Client: How does a nanobody grip a surface that mixes greasy side chains with charged and polar ones? My target is a putative pre-16S rRNA nuclease from Bacteroidota.

Target: MTGGRTIGIDFGTKRVGLAIADPLNLFSQPVGTYSPDEVVDVLKRLKADEGLALIVIGWPFEEDGSEGKATERVQNYLNRLANLFPKTRFVKHDERYTTHQARELIKAGSKPSLKKSGRGRVDTAAACIILQEYLEDAY

Starting nanobody: QVQLQESGGGLVQAGGSLRLSCKASGITFKSSTFTWYRQAPGKERELVALISLRGRTHTVDSVKGRFTISRDNVQNTVYLEMNNLKPEDTAVYYCNAFDYVSLEEYWGQGTQVTVSS

The predicted pose of the binder on its target:
């Protein structure tokens, strides 16, 4: 992939996890957890510094593969990002069982004294898994 | 306590084969990516091969077709099978893991591979 970096997003209305692929698109790396508005600033800086070629966003399908309120909320955020980054490509990544597994593993291992950073770690780890799965499927 | 323990290095003649092992403990093995790096004397460390969460592999062009990375999720072990070894492959080989549950990177101590002409 030329023309910039590939980003993974685990969207939530209050917290958004971000991950970035290495320049060779081999593995995902953690970036952090941000509010939906803070993510815009992070992405603008990344675009200016290295380019922003592709955003892979987790897509929370219902169990039966249909769409609902969760996918509607992600679609609204995707539309906002697409308006701000009109040259960036967007890909929806099915998160029905891998992202859920990541969240459960991290919650089970979280310590009470790290609850804020633990929640941030969950969202960042989910974004990493979303992006890593996309990279495995695409390449 | 996390440990990555490499083994299988040694001295081999050009054209020979070795299999390196990296036994991992204390990490979430199935949720980790693993990478073999090598560092030759006087050179910077370089990526050799990686294996992802679901077993997708990548090897660098200089070893493609000669080296194969694999993982055994039952034995918590990653392998690097090295065939048709060349003197240029002489290096210390390091196992590296990135654990997506902890968001931490871990390194093994390295194992020496020496290929004589």
């Amino acid at each position: 992939m030329t023309g910039g970096r590939t980003i993974g997003i685990d969207f939530g209305t209050k917290r958004v996890g971000l991950a970035i692929a290495d320049p060779l698109n081999l593995f995902s790396q953690p970036v952090g957890t941000y509010s939906p508005d803070e993510v815009v600033d992070v992405l603008k800086r990344l675009k200016a510094d290295e380019g922003l070629a592709l955003i892979v966003i987790g897509w929370p399908f219902e169990e039966d593969g249909s769409e609902g309120k969760a996918t509607e909320r992600v679609q609204n955020y995707l539309n906002r990002l697409a308006n701000l980054f009109p040259k960036t490509r967007f890909v929806k990544h099915d998160e029905r069982y891998t992202t859920h597994q990541a969240r459960e593993l991290i919650k089970a291992g979280s310590k009470p004294s790290l609850k804020k950073s633990g929640r941030g770690r969950v969202d960042t780890a989910a974004a990493c898994i979303i992006l890593q799965e996309y990279l495995e499927d695409a390449y | 306590q996390v440990q990555l323990q490499e083994s299988g290095g040694g001295l081999v003649q050009a054209g020979g084969s070795l299999r390196l092992s990296c036994k991992a403990s204390g990490i979430t093995f199935k949720s980790s990516t693993f990478t073999w790096y090598r560092q030759a004397p006087g050179k910077e460390r370089e990526l050799v091969a990686l294996i992802s969460l679901r077993g997708r592999t990548h090897t660098v062009d200089s070893v493609k077709g000669r080296f194969t990375i694999s993982r055994d999720n039952v034995q918590n072990t990653v392998y690097l099978e090295m065939n048709n070894l060349k003197p240029e492959d002489t290096a210390v080989y390091y196992c590296n893991a990135f654990d997506y549950v902890s968001l931490e990177e871990y390194w093994g101590q390295g194992t020496q591979v020496t290929v004589s002409s």

Consultant: The site is mostly helical, with a strand and loops alongside, and a binder must cover its hydrocarbon without stranding its polar groups. All structures here are modelled, so every binding effect is a prediction rather than a measurement. Numbering runs sequentially along each chain, not by an antibody scheme.

Client: Take R56K with Y100W. The binder's R56, in CDR2, touches the target's E136 and Y139. Its Y100, in CDR3, hydrogen-bonds to S28 and Q132 and rests against C128 and I129.

Consultant: Predicted affinity decreases sharply. The mutant has no reliable pose, so blame is hard to assign, though tryptophan is bulkier and lacks tyrosine's hydroxyl.

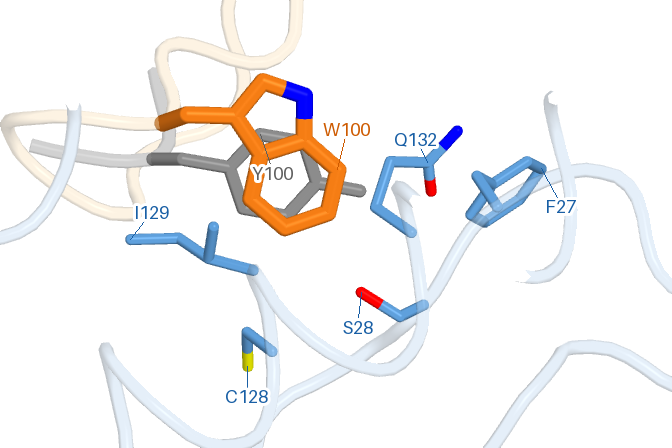
Y100W near target S28, C128, I129 and Q132, with the old side chain gray, the new one orange and the target blue. Each close-up shows one of several predicted models, with close polar atoms joined by dashes; the text goes by what most predictions agree on, which may be fewer bonds.

Client: What about Y100L with L103M? The binder's L103 lies against target R121, T124 and A125.

Consultant: The modelled interaction gets weaker. Again the pose is uncertain, and contacts cannot say which mutation matters.

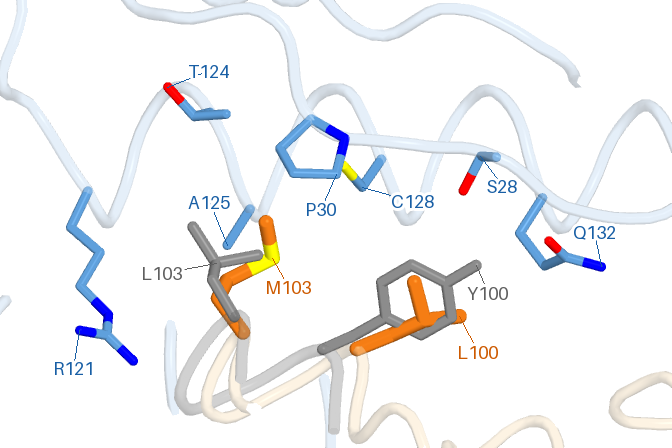
Y100L and L103M beside target S28, R121, A125 and Q132.

Client: And S31F with S102A? These binder serines, in CDR1 and CDR3, only graze target L105 and R121, respectively.

Consultant: Predicted affinity increases greatly, making this the running best. F31 covers target T98, A102, L105 and I129, while the binder's K30 gains a hydrogen bond to Q101. The binder's A102 makes no lasting contact. A ring covering a largely nonpolar patch is a plausible cause, but the mutations come together.

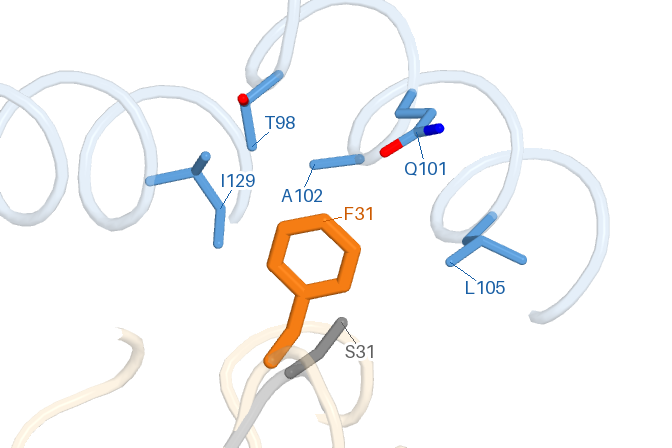
S31F beside target T98, A102, L105 and I129.

Client: From there, F98R? The CDR3 phenylalanine sits on target P30.

Consultant: The modelled interaction gets stronger, and R98 is carried forward. It lies against target F27 instead, and binder L53 gains contact with E136. Arginine's flat, charged tip may suit the aromatic face of F27.

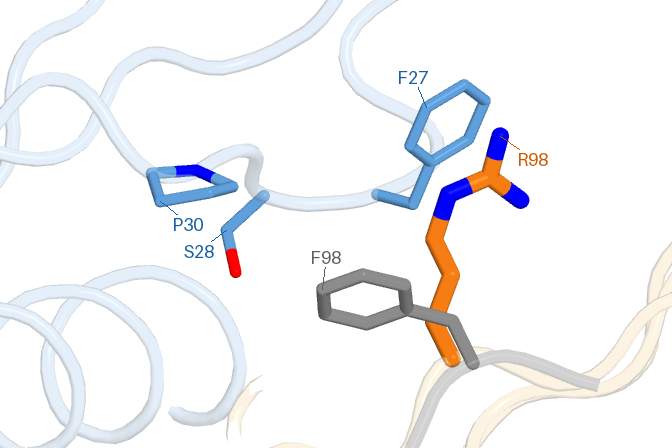
F98R near target F27, S28 and P30.

Client: How about T33A with L50I? Binder T33 touches target Q132, and L50 touches F27.

Consultant: There is a large decrease in predicted affinity. I50 reaches both L26 and F27, but A33 has no stable partner. Shortening position 33 may leave a gap, or isoleucine's branching may fit poorly.

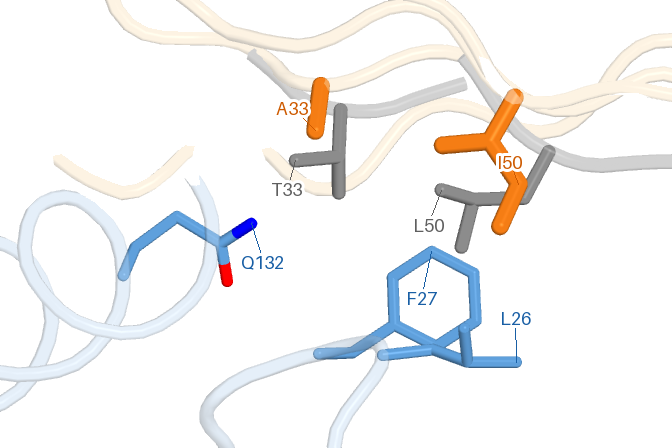
L50I and T33A near target L26, F27 and Q132.

Client: L53R with R98N? Binder L53 leans on target Q132 and E136, its backbone bonding to E136, and R98 lies on F27.

Consultant: The modelled interaction gets much weaker. R53 forms a salt bridge with E133 but loses E136, and N98 hardly reaches F27. The binder's K30 bond to Q101 and E104 bridge to R121 also go. One new charge pair apparently cannot repay these losses.

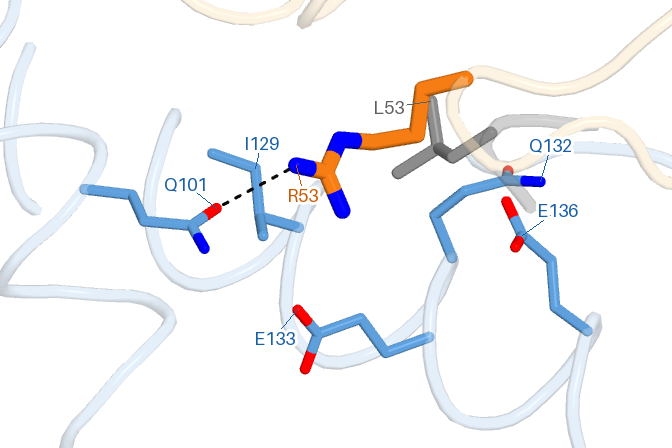
L53R beside target Q132, E133 and E136.

Client: What of T33Q with S52H? Binder T33 touches Q132, and S52 hydrogen-bonds to target E136.

Consultant: Predicted affinity hardly moves, so neither is kept. Q33 bonds to the backbone of L26 and touches F27, while H52 bonds to Q132 and rests on E136. Binder L53 loses packing on E136, and R56 on Y139, so gains and losses may cancel.

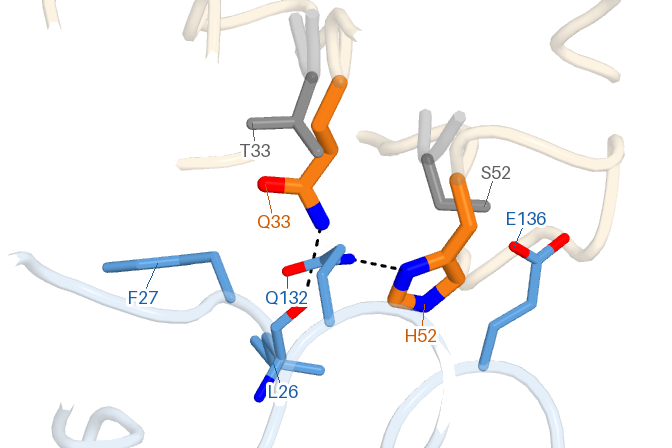
S52H and T33Q among target L26, F27, Q132 and E136.

Client: L50M with H58V? These CDR2 residues touch target F27 and L26, respectively.

Consultant: The modelled interaction is essentially unchanged, and the running best stands. M50 spans both target residues and V58 retains L26. This greasy loop seems to accept more than one nonpolar shape.

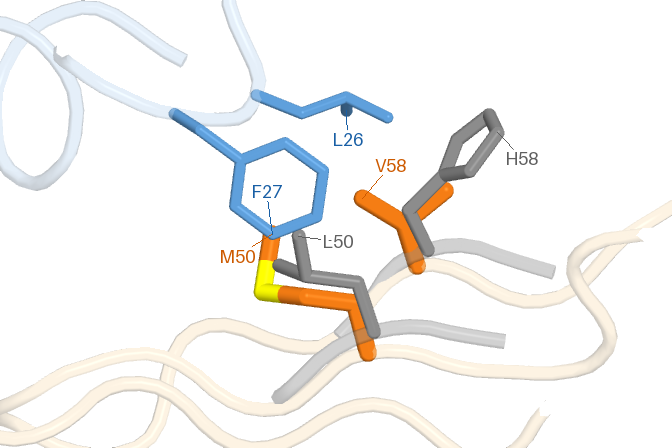
L50M and H58V against target L26 and F27.

Client: And H58Q alone, replacing the ring that sits on L26?

Consultant: Predicted affinity decreases. Q58 only brushes L26 and Y139, and the binder's E104 loses its bridge to R121. A flexible polar amide probably covers leucine poorly.

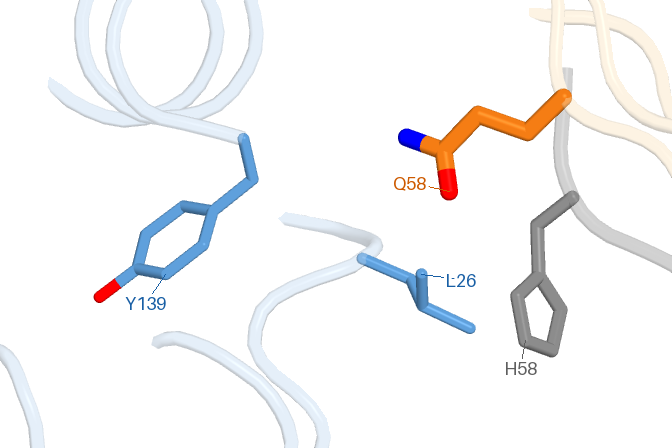
H58Q near target L26 and Y139.

Client: K30R? The binder's lysine hydrogen-bonds to target Q101.

Consultant: That leaves predicted affinity about level, and K30 stays. Arginine makes the same bond, so either donor seems to serve.

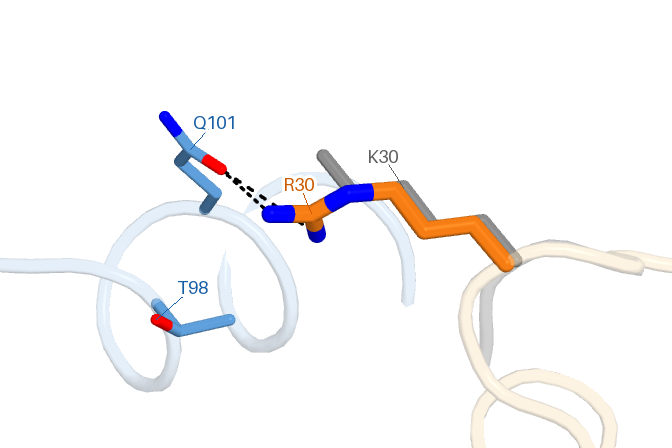
K30R near target T98 and Q101.

Client: S52T with A102S? Binder S52 bonds to E136, and in the current model the backbone of binder A102 bonds to target R121.

Consultant: This pair makes the modelled interaction weaker. T52 keeps its bond, but S102 barely meets R121, and binder L53 loses packing on E136. Alanine may hold CDR3 in a more suitable shape, though this mutant does not isolate it.

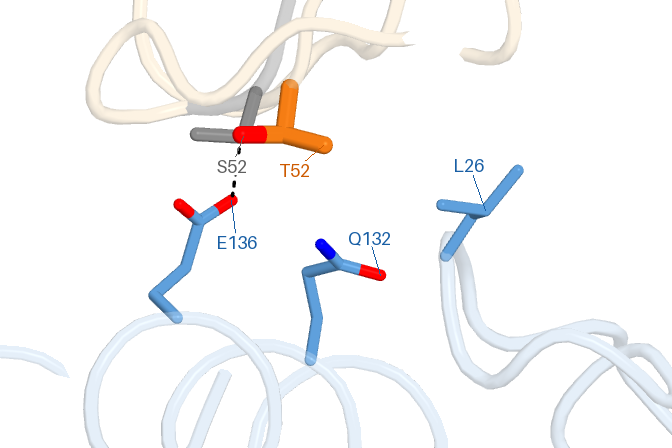
S52T near target Q132 and E136.

Client: What about T33I with H58Y? The old residues touch target Q132 and L26, respectively.

Consultant: Predicted affinity increases, and both join the running best. I33 keeps Q132 and adds F27, Y58 lies on L26, and binder R56 gains contacts with E136 and the backbone of Y139. Fuller cover of the greasy loop is a likely reason, with the credit undivided.

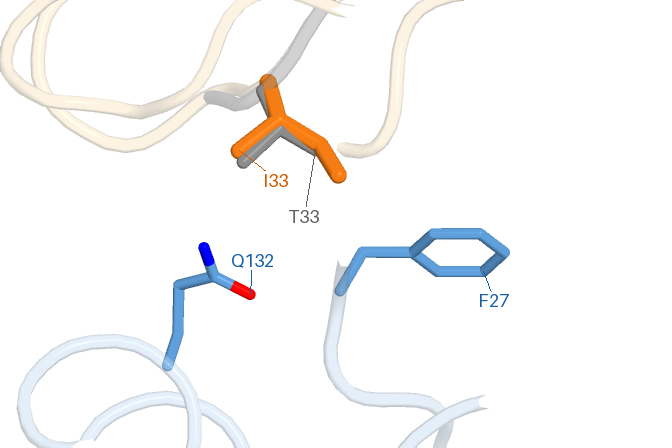
T33I between target F27 and Q132.

Client: R98W, replacing the arginine on target F27?

Consultant: The modelled interaction gets weaker. W98 sits on P30, as phenylalanine did, and binder R56 shifts from E136 and Y139 toward N25 and L26. Both aromatics miss F27, which suggests that arginine's reach matters more than bulk.

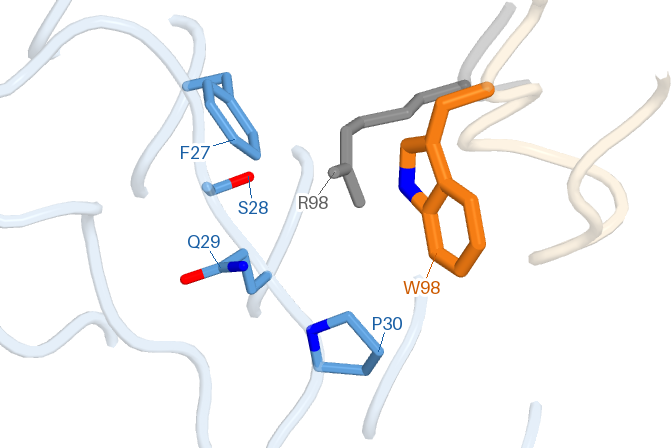
R98W near target F27 and P30.

Client: And S52T by itself, at the serine bonded to E136?

Consultant: No clear change in predicted affinity follows, so S52 stays. Threonine keeps the bond and adds packing on E136, while binder I33 loses Q132. That points to A102S in the earlier pair, although the background now differs.

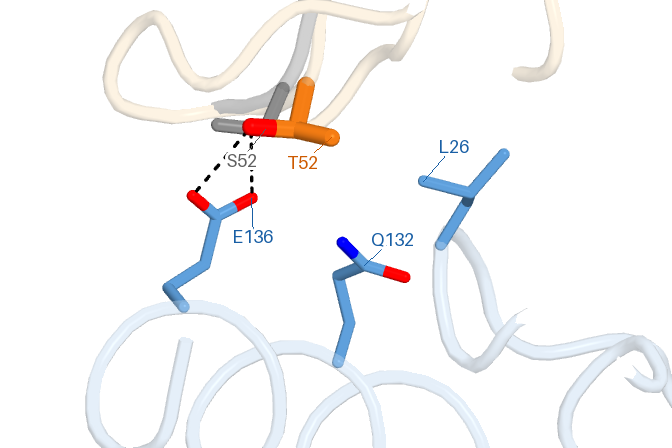
S52T beside target L26, Q132 and E136.

Client: R54G? This CDR2 arginine rests on target E136, bonds to it through the backbone and forms a salt bridge with D137.

Consultant: Predicted affinity decreases. Glycine scarcely contacts E136 and cannot pair with D137. Lost charge pairing and a looser loop could both contribute.

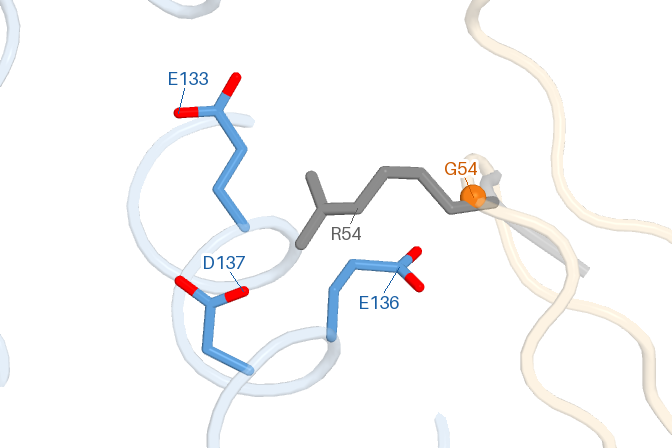
R54G near target E133, E136 and D137.

Client: S52T with Y100L? Binder S52 bonds to E136, and Y100 bonds to S28 and Q132 while touching C128 and I129.

Consultant: The modelled interaction stays about as strong, and neither is adopted. T52 keeps its bond, and L100 lies on I129 and Q132 without tyrosine's hydrogen bonds. Those bonds appear dispensable here, so the earlier loss with Y100L may reflect L103M or that earlier background.

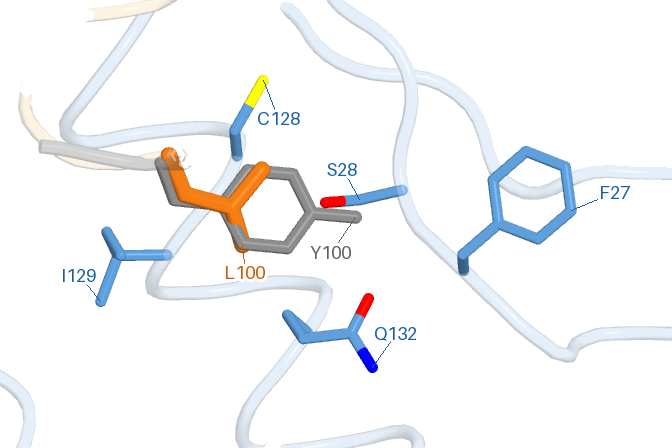
Y100L near target S28, I129 and Q132.

Client: F31V with Y58A? Binder F31 covers target T98, Q101, A102 and L105, and Y58 covers L26.

Consultant: With both shortened, predicted affinity decreases. V31 touches only I129, A58 hardly reaches L26, and binder K30 loses its bond to Q101. Less buried surface probably explains it, though either position could be responsible.

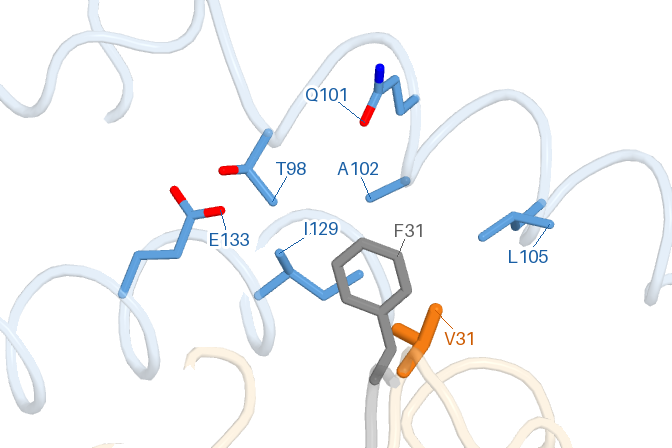
F31V near target T98, A102, L105 and I129.

Client: Which design comes out best overall?

Consultant: The one carrying S31F, T33I, H58Y, F98R and S102A. Its predicted affinity is far higher than the start's, and its interface is modelled with confidence.

Final nanobody: QVQLQESGGGLVQAGGSLRLSCKASGITFKFSIFTWYRQAPGKERELVALISLRGRTYTVDSVKGRFTISRDNVQNTVYLEMNNLKPEDTAVYYCNARDYVALEEYWGQGTQVTVSS

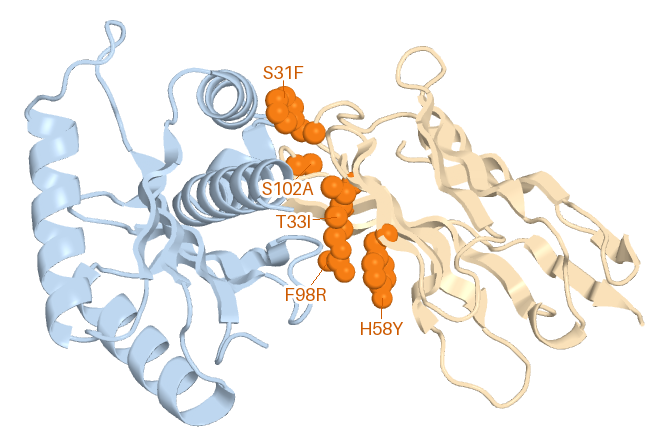
The final complex, target pale blue and binder pale orange, with side chains that differ from the start as orange spheres.

Client: So what does this target want from a binder?

Consultant: The predictions favor nonpolar cover with well-placed polar partners. That means a large ring at binder 31 for the patch around target L105, and isoleucine at 33, leucine or methionine at 50 and tyrosine at 58 for L26 and F27. Arginine at 98 also suits F27. For the acidic E136 and D137, they favor a small hydroxyl at 52, leucine at 53 and arginine at 54.

Position 30 accepts lysine or arginine toward Q101, 100 tolerates tyrosine or leucine against I129, and alanine seems preferable at 102. V101, L103 and E104 complete the modelled CDR3 grip, though none is varied alone. Avoid glycine at 54, glutamine at 58 and aromatics at 98. On the evidence of paired mutations only, be wary of shrinking 31, 33 or 58, charging 53, or putting tryptophan at 100.